# Shaping a minibinder against ArfGAP with dual PH domains 2

The target is a segment of ArfGAP with dual PH domains 2, an amniote protein.

Target sequence: MGDRERNKKRLLELLRAAGTGNARCADCGAADPDWASYKLGVFICLHCSGVHRNFPDISRVKSVRLDFWEDGLVEFMTHNGNLRAKAKYEARVPAFYYIPQASDCLVLKEQWIRAKYERQEFMADGKNISLTV

The binder is a helical miniprotein of 86 residues.

Starting sequence: GEEEEFREELRALEEFIEKQIERLEENFSPEEVEKAKQLLEEYFKKFLSLNSSSRNRRKRREFKKEFPSLSEYLDFILREIRELLQ

Structure prediction before any mutation:
């Protein structure tokens, strides 16, 4: 089994690993995500991956099934994943805040995705990005 | 074209408002929800006033300077709701 096939198998196993949250898109909850951000450490669905492409300084995406994954990136995903990302990027989501679902339109998903990762509005480190202007 | 793009944005804003109201109703008092509904209605009407007619072209251009995409307007609305409910 070559390195490409081995690393694809490792990622597919990560997608199904219990206790990781990786079986659902990190952003909208869609089942069986097949894309990943190798900068943020999240597994995401096709539609949300399209949004991530709009801010490449923060997020870079690859297809789990179709792209080549080097060992270092697979290890990065192993040490991160959706549950860890949720604890980091969704630590303080206000109760009023609607969180998009898989069936919602892309504009709602884009607002949510940018708030989490580009603006980092919900981080636990006390940075409150509630801009008044 | 431009008219179809506006209609698509309007549909997205309507969907956002509907979902946002449902979320508010789950977690906040009827009084708080009513205040937030009035705020959401105000910003919906503001967006609606930017329809694609030629009379509104300058208004729409100024609006796009502050909110280059609809997602940024949604983010602004969410920040306004946060301030209202503090």
């Amino acid at each position: 089994m070559g390195d490409r096939e081995r690393n694809k198998k490792r990622l597919l196993e990560l997608l199904r690993a219990a206790g990781t949250g990786n079986a659902r898109c990190a952003d909208c909850g869609a089942a069986d995500p097949d894309w990943a951000s190798y900068k943020l450490g999240v597994f995401i669905c096709l539609h949300c991956s399209g949004v991530h492409r709009n801010f490449p300084d923060i997020s870079r995406v690859k297809s789990v099934r179709l792209d080549f994954w080097e060992d270092g990136l697979v290890e990065f995903m192993t040490h991160n994943g959706n549950l860890r990302a949720k604890a980091k990027y969704e630590a303080r989501v206000p109760a009023f805040y609607y969180i998009p679902q898989a069936s919602d339109c892309l504009v709602l998903k884009e607002q949510w995705i940018r708030a989490k990762y580009e603006r980092q509005e919900f981080m636990a480190d006390g940075k409150n990005i509630s801009l008044t202007v | 074209g431009e008219e179809e793009e506006f209609r698509e944005e309007l549909r997205a804003l309507e969907e956002f408002i509907e979902k946002q109201i449902e979320r508010l109703e789950e977690n906040f008092s009827p009084e708080e929800v009513e205040k937030a509904k009035q705020l959401l209605e105000e910003y919906f009407k503001k967006f609606l006033s930017l329809n694609s007619s030629s009379r509104n072209r300058r208004k729409r251009r100024e609006f796009k300077k502050e909110f280059p995409s609809l997602s940024e307007y949604l983010d602004f609305i969410l920040r306004e709701i946060r301030e209202l409910l503090q």

The target's site includes a loop bearing A95, F96, Y97 and Y98, loop residues D104 and C105, a helix carrying V107, L108, E110 and Q111, and nearby R119 and E121. The binder faces it mainly with helices 1 and 4.

All structures and substitution effects here come from prediction, not measurement. Each variant is made from the best design so far, called the working design, and compared with it.

## 1. F16M+K19D

Problem: How does F16M+K19D, in helix 1, fare?

Solution: It is strongly disfavored by the calculation and yields no reliable complex. Binder F16 had rested against target L108, while K19 lay along target Y98 and formed a salt bridge with D104. Aspartate probably turns that attraction into repulsion, though F16M may also contribute.

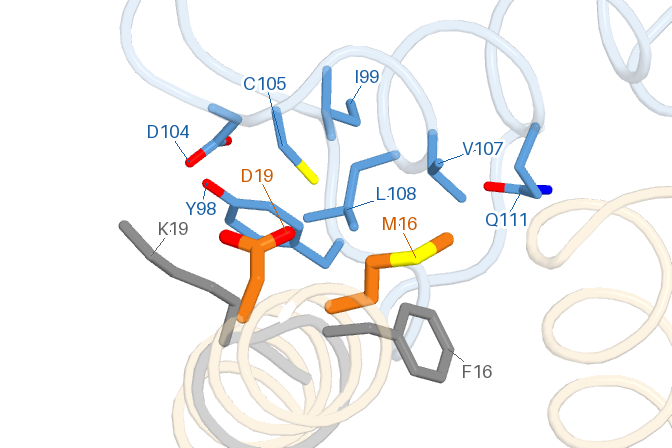
F16M+K19D is overlaid on the working design's pose near target Y98, D104 and L108, with old side chains gray, new ones orange and target residues blue. Here and below, any dashes link polar atoms that lie close in one sampled model; only those that persist from model to model count as bonds in the text.

## 2. D75F

Problem: What does D75F do in helix 4?

Solution: The prediction is essentially unchanged, so D75 stays. This aspartate pairs with target R119 but also sits near the negative E121. Phenylalanine lies against both, giving up attraction and repulsion together, which may roughly cancel.

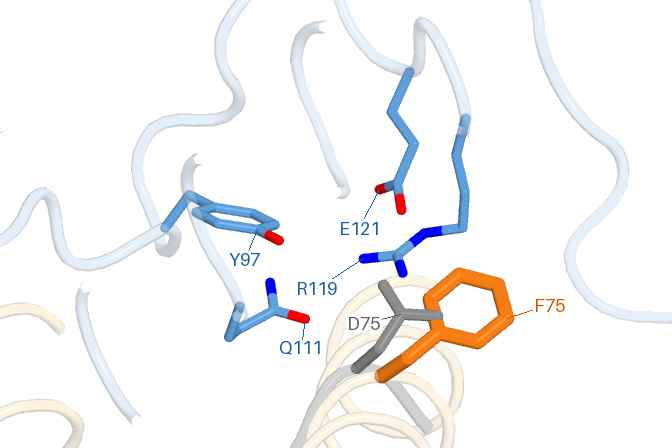
D75F is shown with target R119 and E121.

## 3. E15K+F28L

Problem: How does E15K in helix 1 fare alongside F28L in the following loop?

Solution: The pair comes out behind in the prediction. K15 removes a like-charge approach to target D104 but finds no lasting partner, and binder K19 loses its salt bridge there. L28 retains target F96 but lets go of A95. Either loss could matter.

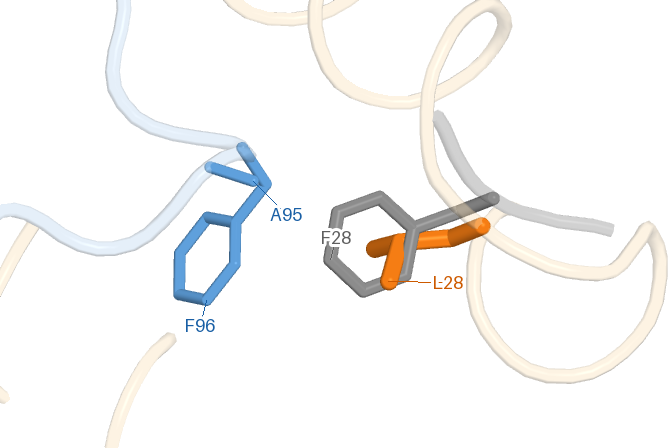
F28L is shown with target A95 and F96.

## 4. R23V+L78F

Problem: What follows from R23V in helix 1 with L78F in helix 4?

Solution: This variant is predicted to diminish binding. Binder R23 had hydrogen-bonded to the backbone of target A95 and Y97, which valine's side chain cannot do. F78 keeps leucine's partners, target F96, Y97 and Q111, making R23V the likelier cause.

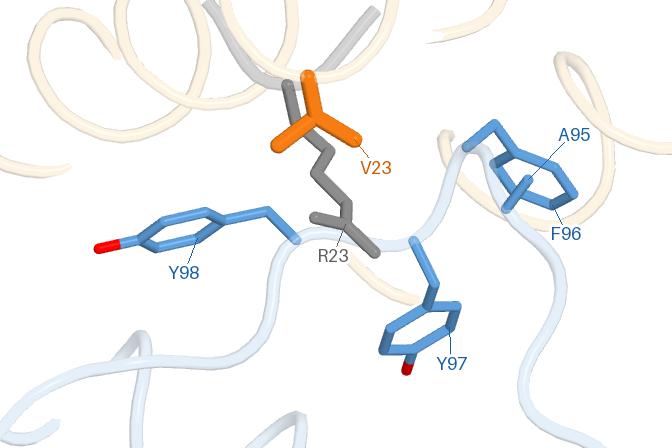
R23V is shown beside target A95 through Y98.

## 5. K19I+E72D

Problem: How does K19I in helix 1 combine with E72D in helix 4?

Solution: The variant falls far behind, with no dependable placement predicted. Binder E72 had no stable target contact, whereas K19 paired with target D104. Isoleucine cannot form that salt bridge, so, as with K19D, the missing positive charge is a plausible cause.

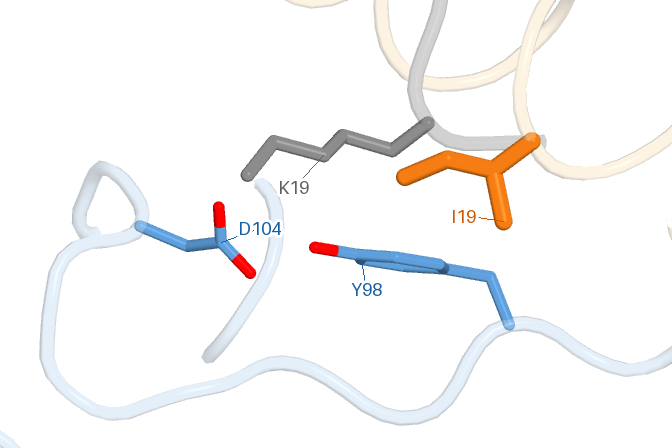
K19I is shown with target Y98 and D104.

## 6. L70M

Problem: What is the effect of L70M in helix 4?

Solution: L70M is favored by the calculation and enters the working design. Methionine meets target V107 just as leucine did, and binder E15 gains a hydrogen bond to the backbone of target C105. The flexible, unbranched side chain may let this end of the interface settle better.

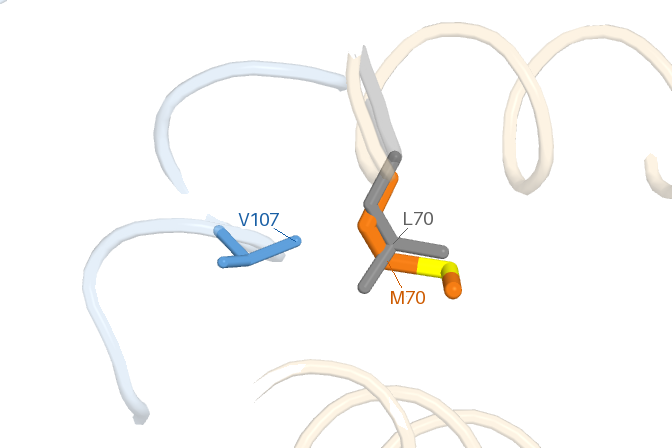
L70M is shown with target V107.

## 7. L74V+D75F

Problem: How do the helix 4 neighbors L74V+D75F fare?

Solution: The calculation strongly disfavors them. Binder L74 reached target V107, L108 and Q111, but the shorter valine reaches only Q111. F75 again lies against target R119 and E121. Since D75F alone was neutral earlier, lost hydrophobic contact at 74 probably explains the drop.

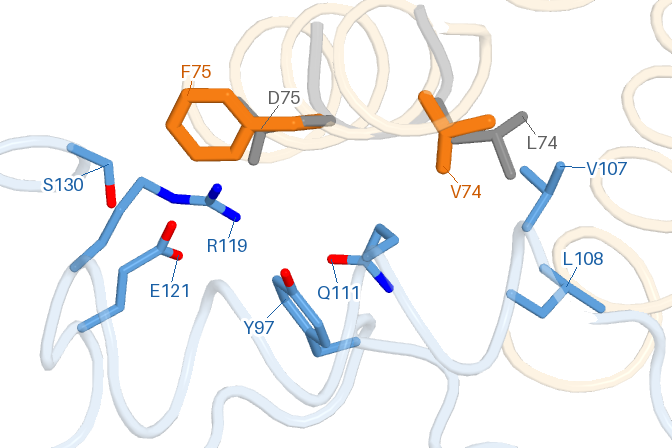
L74V+D75F is shown with target V107, L108, Q111, R119 and E121.

## 8. Q20E+R23Y

Problem: What happens with Q20E+R23Y in helix 1?

Solution: Predicted binding diminishes sharply, and no credible complex emerges. Binder Q20 had hydrogen-bonded to the backbone of target F96 and Y98, and R23 to that of A95 and Y97. Glutamate lacks glutamine's donor group, and tyrosine may fit poorly, so either could disrupt this network.

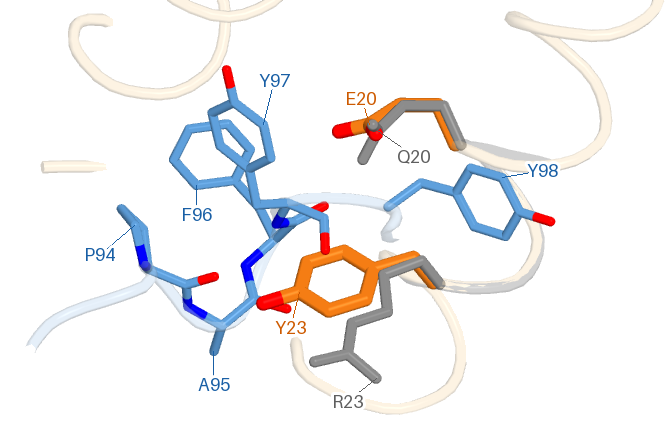
Q20E+R23Y is overlaid on the working design's pose beside target P94 through Y98.

## 9. S71A

Problem: Does S71A in helix 4 change the prediction?

Solution: It comes out level, and S71 is retained. Alanine sits against target E110 and Q111 as serine does, suggesting that the hydroxyl adds little.

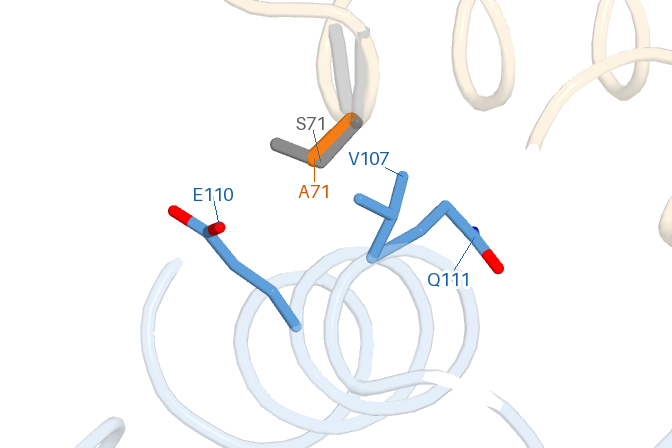
S71A is shown with target V107, E110 and Q111.

## 10. R23M+M70K

Problem: How does R23M in helix 1 fare with M70K in helix 4?

Solution: The pair is heavily disfavored, leaving the binder's placement uncertain. Methionine cannot replace arginine's hydrogen bonds to the target loop, and lysine brings charge to a position that faced hydrophobic target V107. Their effects cannot be separated.

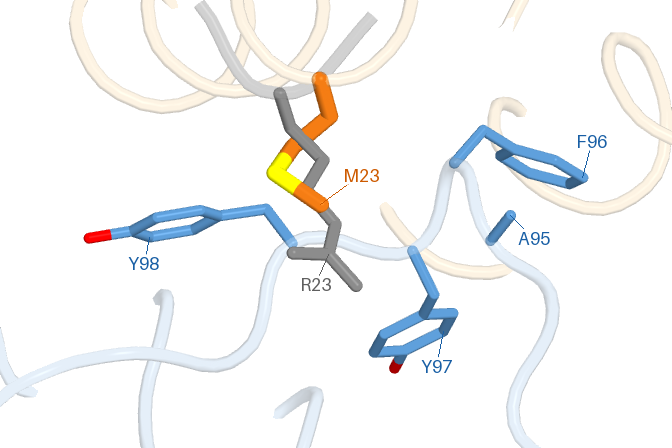
R23M is shown beside target A95 through Y98.

## 11. L24D+L85I

Problem: What results from L24D in helix 1 with L85I in helix 4?

Solution: This variant comes out far behind, without a trustworthy predicted complex. Both binder leucines had touched target F96. Aspartate is a poor partner for that nonpolar ring, and isoleucine's different branching may also disturb the fit.

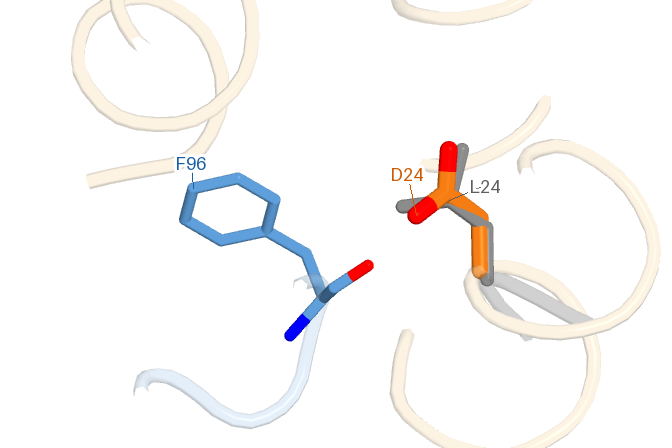
L24D is overlaid on the working design's pose beside target F96.

## 12. D75G+E83Y

Problem: How does D75G+E83Y fare in helix 4?

Solution: It is predicted to boost binding, and both substitutions are carried forward. G75 only grazes target Q111 and R119, shedding both the R119 salt bridge and the repulsion from E121. Position 83 has no lasting target contact before or after, while binder R82 now reaches target P94. Extra room may help, but the contacts do not settle the cause.

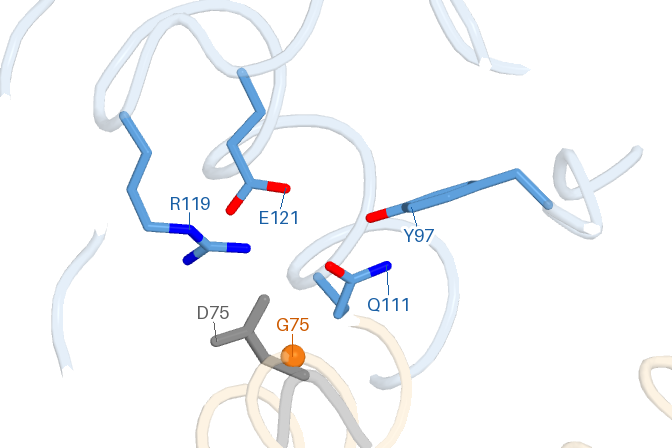
D75G is shown with target Q111, R119 and E121.

## 13. F16V+L24Y

Problem: What does F16V+L24Y do in helix 1?

Solution: The calculation disfavors it. V16 still touches target L108, and Y24 still touches target F96, but binder E15 loses its hold on C105 and L108. The smaller valine may support that patch less well, although L24Y could share responsibility.

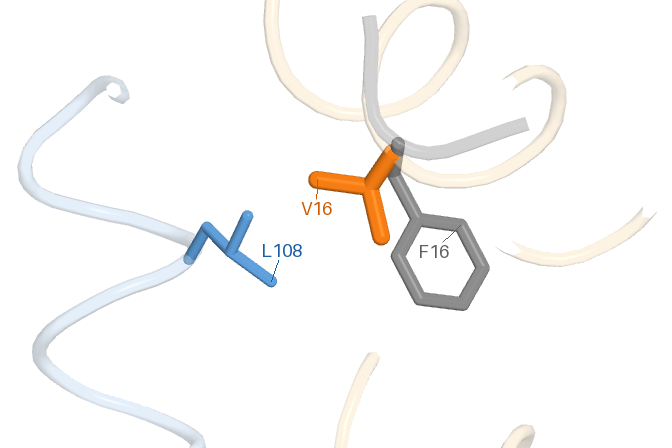
F16V is shown with target L108.

## 14. N27W+G75D

Problem: How does N27W in helix 1 fare with G75D in helix 4?

Solution: Together they come out behind. W27, like asparagine, merely brushes target A95. D75 restores the salt bridge with target R119 and the repulsion from E121. This fits a preference for glycine over aspartate, without excluding a cost from tryptophan.

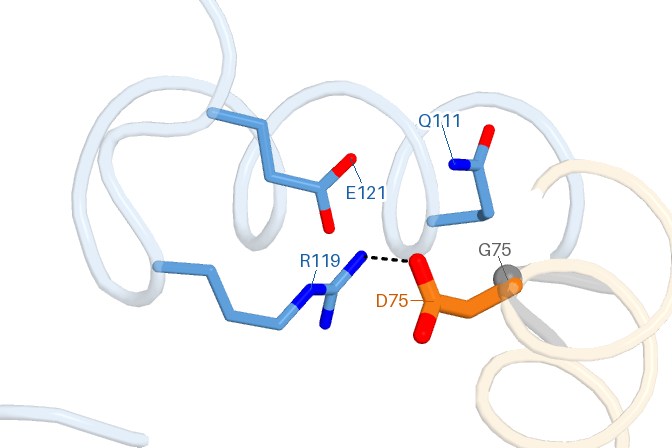
G75D is shown with target Q111, R119 and E121.

## 15. R23H+F28M

Problem: What follows from R23H in helix 1 with F28M in the adjoining loop?

Solution: The pair comes out ahead, and both join the working design. H23 preserves the hydrogen bonds to the backbone of target A95 and Y97, and nestles against F96, Y97 and Y98. M28 retains target A95 and F96, while binder R82 gains a hydrogen bond to the E121 backbone. Histidine's compact, polar ring plausibly suits this loop, though neither substitution is tested alone.

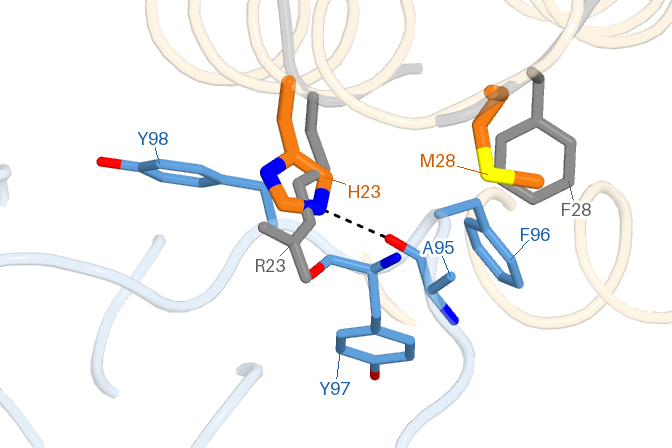
R23H+F28M is shown beside target A95 through Y98.

## 16. F16V+M70H

Problem: How does F16V in helix 1 combine with M70H in helix 4?

Solution: Binding is predicted to diminish. V16 touches target V107 and L108, and the more polar H70 still meets V107. However, binder A12 loses V107, and E15 loses its hydrogen bond to target C105. That bond vanishes in both F16V variants, hinting that phenylalanine's bulk helps position helix 1.

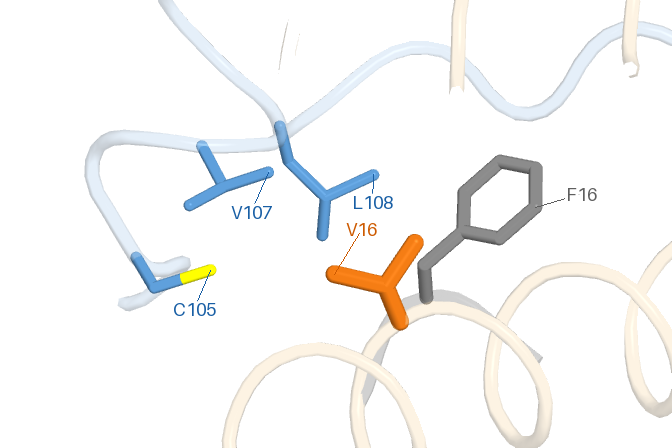
F16V is shown with target C105, V107 and L108.

## 17. L24D

Problem: What does L24D do by itself in helix 1?

Solution: It is disfavored by the calculation. D24 remains against target F96, but probably pays for shielding its charge from water. The drop is milder than with L24D+L85I, a difference that could reflect L85I or the changed working design.

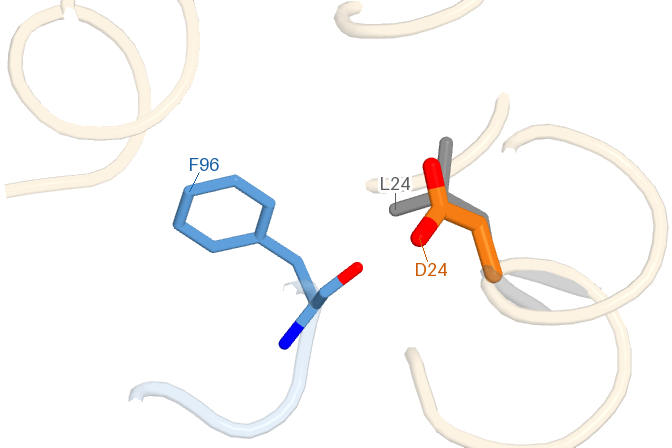
L24D is shown with target F96.

## What the target wants

The best design carries R23H+F28M+L70M+D75G+E83Y. It comes out far ahead of the start, with a confidently predicted interface.

Final sequence: GEEEEFREELRALEEFIEKQIEHLEENMSPEEVEKAKQLLEEYFKKFLSLNSSSRNRRKRREFKKEFPSMSEYLGFILREIRYLLQ

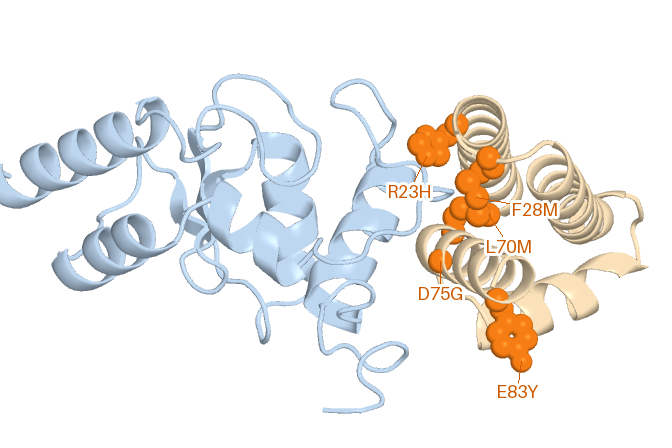
The whole final complex shows the target in pale blue, the binder in pale orange and side chains that differ from the start as orange spheres.

The predictions favor nonpolar side chains around target F96, supplied by binder L24, M28, I81 and L85. They also favor hydrogen bonding to the backbone of target A95 through Y98, supplied by binder Q20 and H23. Arginine also makes the bonds at 23, while variants with valine, methionine or tyrosine there all fall behind, each alongside another substitution.

Around target V107 and L108, the calculation prefers substantial hydrophobic side chains at binder F16, M70 and L74, with methionine ahead of leucine at 70. It also appears to favor a positive charge at binder 19, opposite target D104. Position 71 accepts serine or alanine, and position 75 seems not to need a salt bridge to target R119.

The predictions argue against aspartate at 24 and, less directly because those substitutions come in pairs, against valine at 16 or 74, polar side chains at 70, and removing the lysine at 19.